# Reading a minibinder interface on a MurR/RpiR regulator

A tyrosine, set beside a valine on a helix rich in polar side chains, was the most distinctive residue of this site. The target was a MurR/RpiR family transcriptional regulator from Coprobacillaceae, possibly a single domain of it.

Target sequence: MNCFFNALFMFINNPEVRDINYQIALGLLENGHELDYLTINELAERCFVSTSSLNRFFRIYGYKKYMIFKALFSSHMRIRYVQIQNRINDKDYEMLHKVFSSILKSEDYERLIDMSWIKEVCEMIYNSKRVILIGSDEMASYFSRMQIDFYVMGKLVVKDSIYKTNFFTPEKDDCVILLSMEGRIVDLNPWLLNKMKENNPKMITIGHYDYLQDAYGLTIPQGLDEVLENMILDYYIQEITYYYAENYL

Starting binder: RRRRRRRRLRELERELESLLWRAEDLVVTEHGGDIDGFSEDEQEEFEELLERMEETFEEADEIFKQ

The binder was a 66-residue minibinder with two helices joined by a loop. Nothing was measured in a laboratory: every structure and every effect described here was computed. Each round mutated the reference, meaning the best design so far, and was judged against it.

## 1. F46T

The binder was altered by F46T, and its predicted grip on the target was greatly loosened. F46, on the binder's second helix, had rested against target I68. With threonine there, no reliable bound arrangement emerged. A small polar side chain probably could not replace the ring's bulk, either against the target or within the binder. The starting design remained the reference.

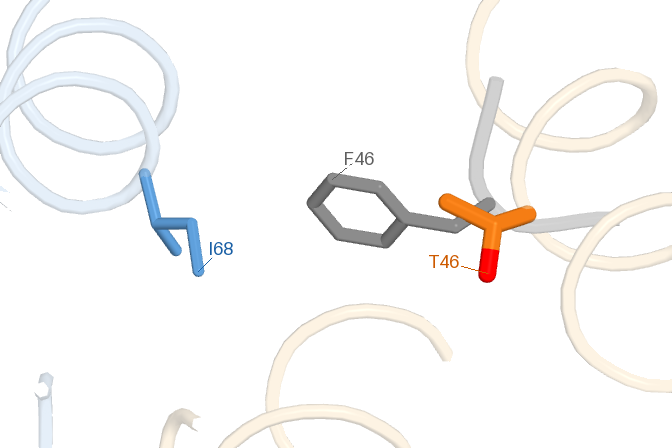
F46T near target I68, with the old side chain in gray, the new one in orange and target residues in blue. In every panel, a dashed line is a polar contact in that particular model; only those that persist from model to model count as bonds in the text.

## 2. E13D, E17A, G33Y and F57W

Following E13D, E17A, G33Y and F57W, the complex showed impaired predicted binding. On the binder's first helix, D13 kept its hydrogen bond to target N86 and its packing on V82 but no longer reached Q83, while A17 lost its hydrogen bond to that same glutamine. In the binder's loop, Y33 traded a backbone hydrogen bond with target K64 for packing on G62. On the second helix, W57 covered target R78, Y81 and V82, as phenylalanine had.

Losing hold of Q83 may have mattered, but no one mutation could be blamed. All were discarded.

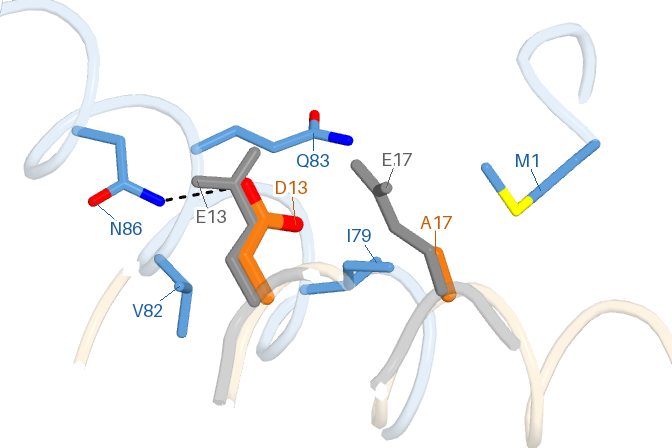
E13D and E17A, with target M1, I79, V82, Q83 and N86.

## 3. E13D

With E13D alone, predicted binding came out far weaker than for the reference, and the complex could not be modelled with confidence. Binder E13 had lain across target V82 and Q83 and hydrogen bonded to N86. Aspartate has the same charge but is one carbon shorter and less comfortable in a helix, so reach or helix stability may have suffered. The contacts did not explain why it did less harm among the mutations of round 2. E13 stayed.

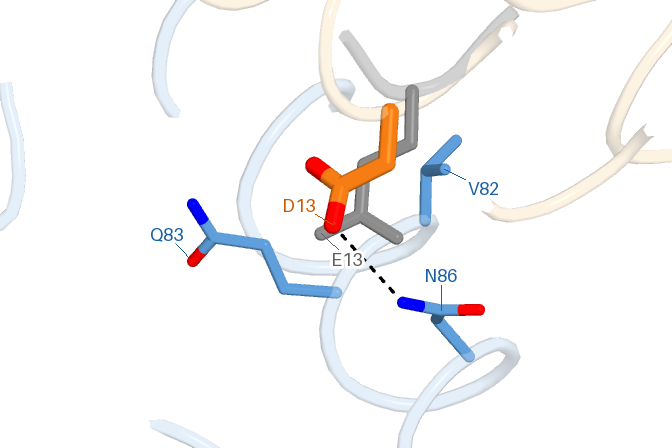
E13D, with target V82, Q83 and N86.

## 4. F64I

Against the reference, F64I was predicted to make a better binder. Near the end of the binder's second helix, isoleucine touched the same target residues as phenylalanine: Y81, V82 and Q85. The gain appeared on the other helix, where binder L9 now packed against target V82 and N86. The more compact hydrophobe may have let both helices settle around the valine. This design became the reference.

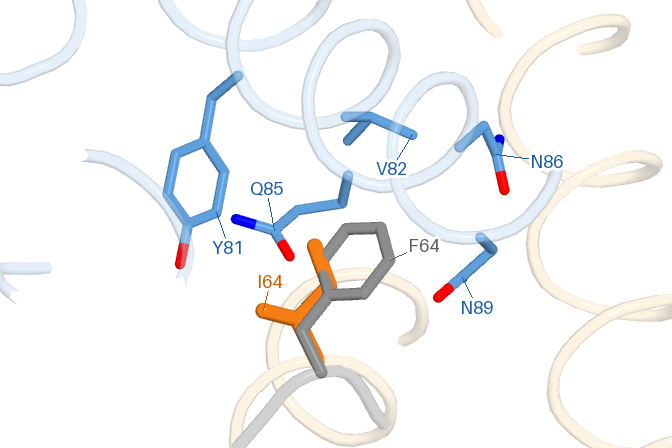
F64I, with target Y81, V82, Q85, N86 and N89.

## 5. F57Y

In the F57Y mutant, predicted binding was essentially preserved. Tyrosine at binder position 57 lay against target R78, Y81 and V82, just as phenylalanine had. The shared ring apparently did the work, and the added hydroxyl brought no evident benefit. The reference kept F57.

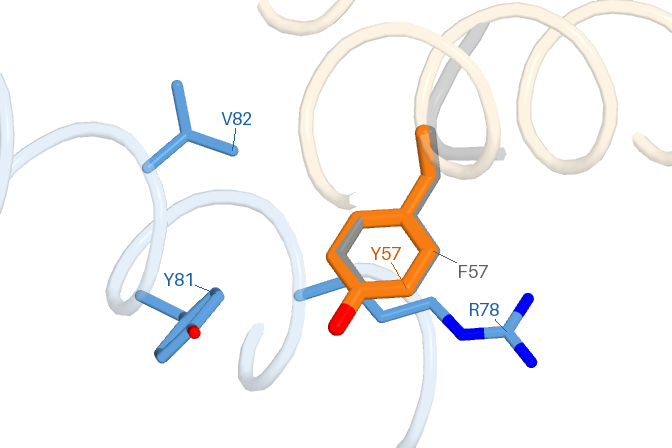
F57Y, with target R78, Y81 and V82.

## 6. L9E, E17Y, G33E and F57E

The binder received L9E, E17Y, G33E and F57E, and its modelled grip loosened sharply. No dependable pose remained from which to read new contacts. Binder L9 and F57 had both covered target V82, E17 had hydrogen bonded to target Q83, and G33 had made a backbone hydrogen bond, in this reference with target G62. Placing two carboxylates beside a hydrophobic patch was a plausible cause, since burying charge is costly, but the effects could not be separated. Nothing was retained.

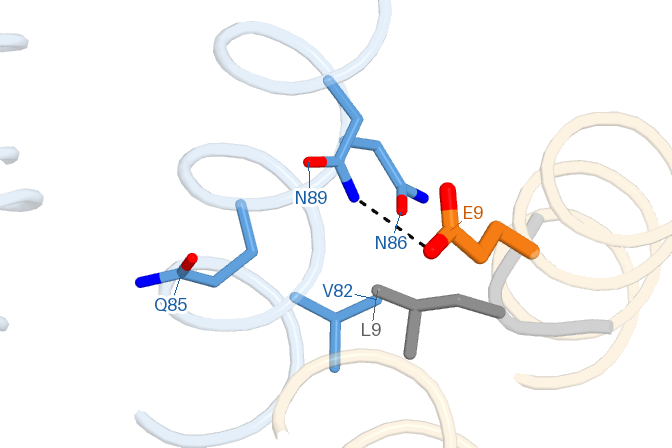
L9E, with target V82, Q85, N86 and N89.

## 7. E17Y, G33D, D34W and I64Y

After E17Y, G33D, D34W and I64Y, the complex showed severely impaired binding in the prediction. Some changes looked attractive: binder Y17 still bonded to target Q83 and added packing on I79, while W34 spread over the target from G62 to K65 and onto I68. Binder D33, however, had no lasting contact. Binder Y64 left target Y81 and V82, keeping Q85 and hydrogen bonding to N86, and L9 lost the packing gained in round 4.

The new loop contacts may have been poor compensation for uncovering target V82. The reference stood.

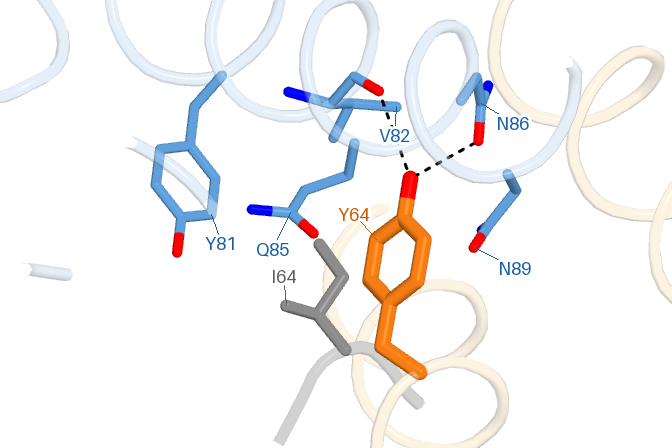
I64Y, with target Y81, V82, Q85, N86 and N89.

## 8. R10E, E17D, I35Y and E54D

With R10E, E17D, I35Y and E54D, computed binding came out about equal to that of the reference. At binder position 10, a salt bridge to target D90 became a close approach of like charges. Binder D17 exchanged the hydrogen bond to target Q83 for packing on I79. Binder Y35 held on to target I68 while shifting from K65 to M67, and D54 preserved a salt bridge to target R78.

Either the D90 pairing contributed little, or other changes offset its loss. The set was not adopted.

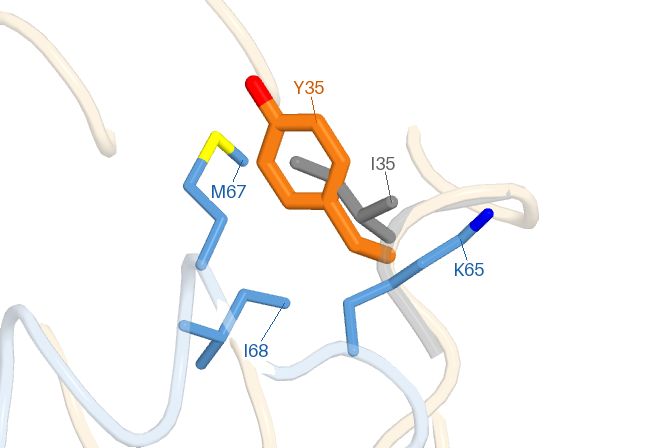
I35Y, with target K65, M67 and I68.

## 9. R10K, E17V, V28F and F46Y

Relative to the reference, R10K, E17V, V28F and F46Y were predicted to improve the binder. V28, late in its first helix, had made no steady contact in the reference, whereas F28 reached target Y63 and L72, an aromatic and aliphatic pair well suited to a phenyl ring. Binder V17 packed on target M1, and E13 took over hydrogen bonding to Q83. Binder K10 maintained the salt bridge to target D90, and Y46 only grazed target I68 and A71.

Added hydrophobic packing was a reasonable explanation, though no mutation was tested alone. All four passed into the new reference.

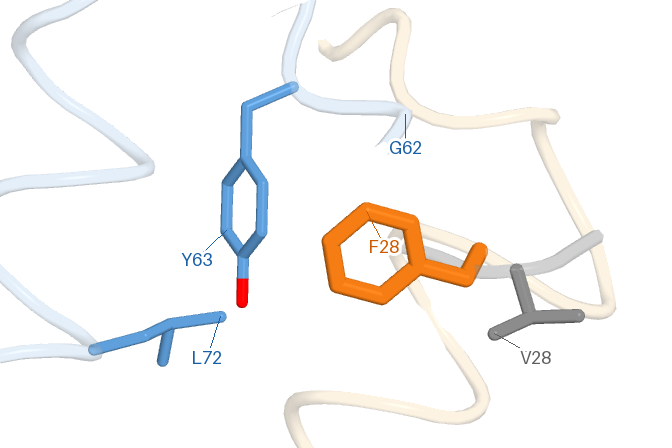
V28F, with target G62, Y63 and L72.

## 10. F57Q

The F57Q mutant had diminished predicted binding. Binder Q57 still packed on target R78 and formed a hydrogen bond to its backbone, but it lost Y81 and V82. One polar bond apparently did not repay the loss of a ring lying across nonpolar surface. The mutation was dropped.

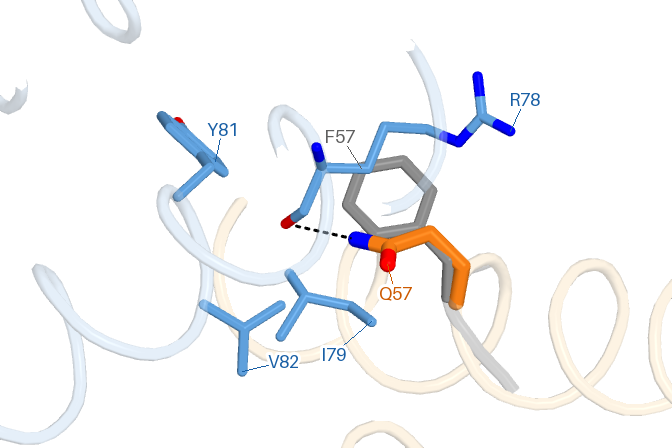
F57Q, with target R78, I79, Y81 and V82.

## 11. R6T, K10D, W21F and F28L

The binder was changed by R6T, K10D, W21F and F28L, and its predicted hold became much looser. All four lay on its first helix. T6 still touched target N89, but D10 forfeited the salt bridge to target D90, and F21 lost the tryptophan's contact with target M1. Binder L28 reached target G62 and Y63 but not L72.

Since an acid at position 10 had been tolerated in round 8, the smaller hydrophobes were reasonable suspects, though unproven ones. The reference was unchanged.

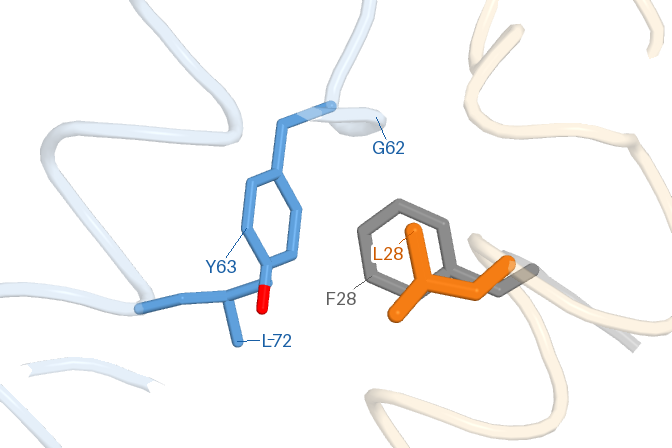
F28L, with target G62, Y63 and L72.

## 12. Q66S

Following Q66S, the complex showed practically unchanged predicted binding. This was the binder's C-terminal residue, and neither glutamine nor serine engaged the target consistently, so there was presumably little to gain or lose. Q66 was kept.

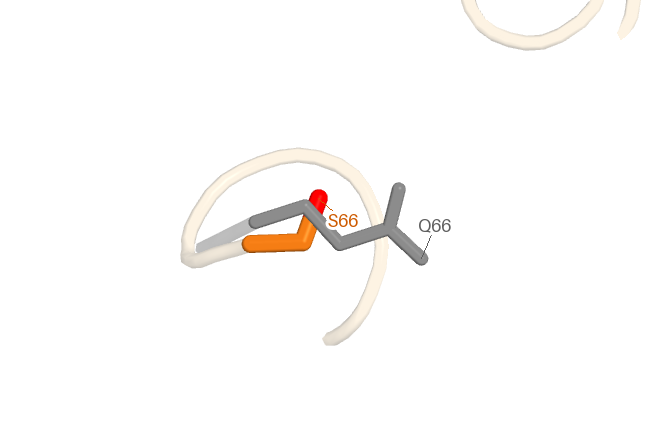
Q66S, with no target residue near enough to be drawn.

## 13. F57V

With F57V, modelled binding came out much weaker than for the reference. Binder V57 reached only target R78, abandoning Y81 and V82, and binder I64 also lost contact with V82. Hydrophobicity alone was evidently insufficient: valine is short and a poor helix former, and the ring may also have supported neighbouring packing. F57 remained.

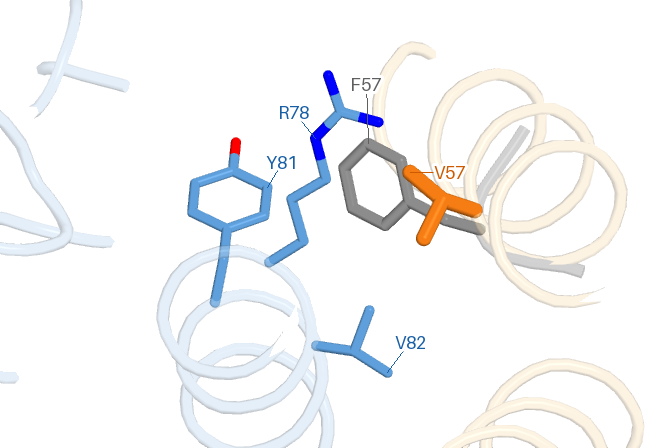
F57V, with target R78, Y81 and V82.

## 14. R6K

Against the reference, R6K was predicted to leave the binder about as good. Near the start of its first helix, lysine lay against target N89 as arginine had. Both are long, flexible and positively charged, and either seemed to suit this edge of the site. The reference retained R6.

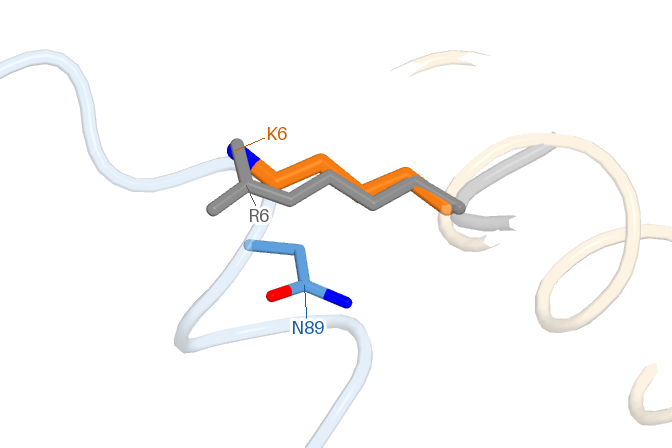
R6K beside target N89.

## 15. R5G, R6K, L9Q and F57Y

In the mutant carrying R5G, R6K, L9Q and F57Y, predicted binding was greatly diminished, and the binder shifted on the target. Binder position 5 made no steady contact before or after, and K6 added a hydrogen bond to the backbone of target N89. Binder Q9 lost target V82 and merely brushed N86, while Y57 kept target R78 and V82 but lost Y81.

R6K and F57Y had each been neutral alone, so suspicion fell on the polar replacement of L9 or on glycine destabilising the helix. None was carried forward.

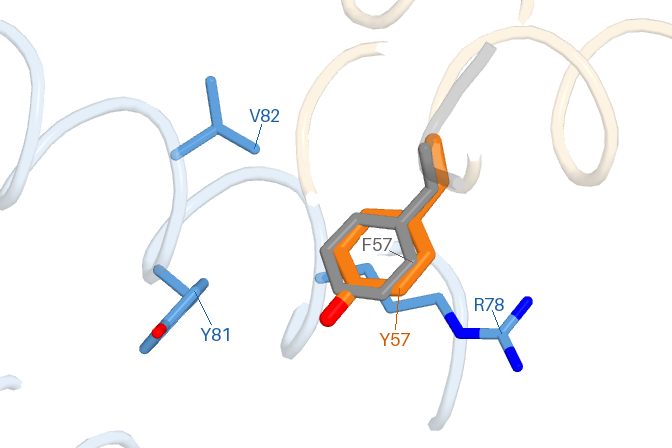
F57Y, with target R78, Y81 and V82.

## What the target wanted

The best design was that of round 9, carrying R10K, E17V, V28F, F46Y and F64I. It was predicted to bind far better than the start, with a confidently modelled interface.

Final binder: RRRRRRRRLKELERELVSLLWRAEDLVFTEHGGDIDGFSEDEQEEYEELLERMEETFEEADEIIKQ

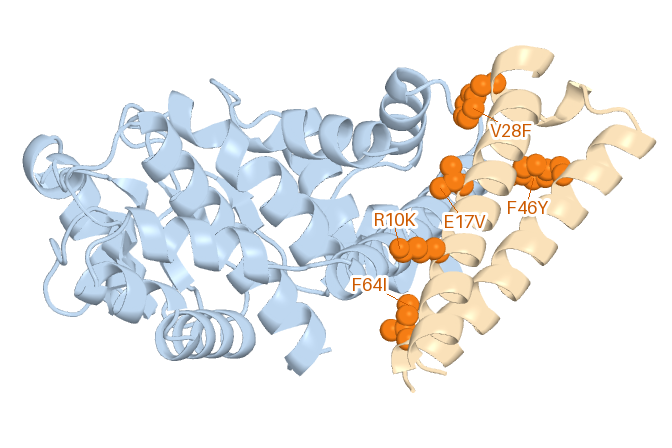
The whole final complex, with the target in pale blue, the binder in pale orange and the side chains that differ from the start as orange spheres.

The predictions favored a hydrophobic cluster around target Y81 and V82, supplied by binder L9, L16, F57 and I64. Position 57 did best with phenylalanine or tyrosine, and position 64 with isoleucine rather than phenylalanine. Beside this cluster, binder E13 had the length to bond with target Q83 and N86.

The best model also placed binder F28 on target Y63 and L72, and binder V17, L20 and W21 on target M1, although their separate contributions were untested. Binder position 46 accommodated an aromatic ring despite its light contact. Salt bridges from binder K10 to target D90 and from binder D36 to target K65 flanked the site, while positions 6 and 66 tolerated conservative changes.

The predictions argued against shortening binder E13, putting threonine at 46, or replacing the ring at 57 with glutamine or valine. Less certainly, they disfavored polar residues at binder position 9 and smaller side chains at 21 and 28.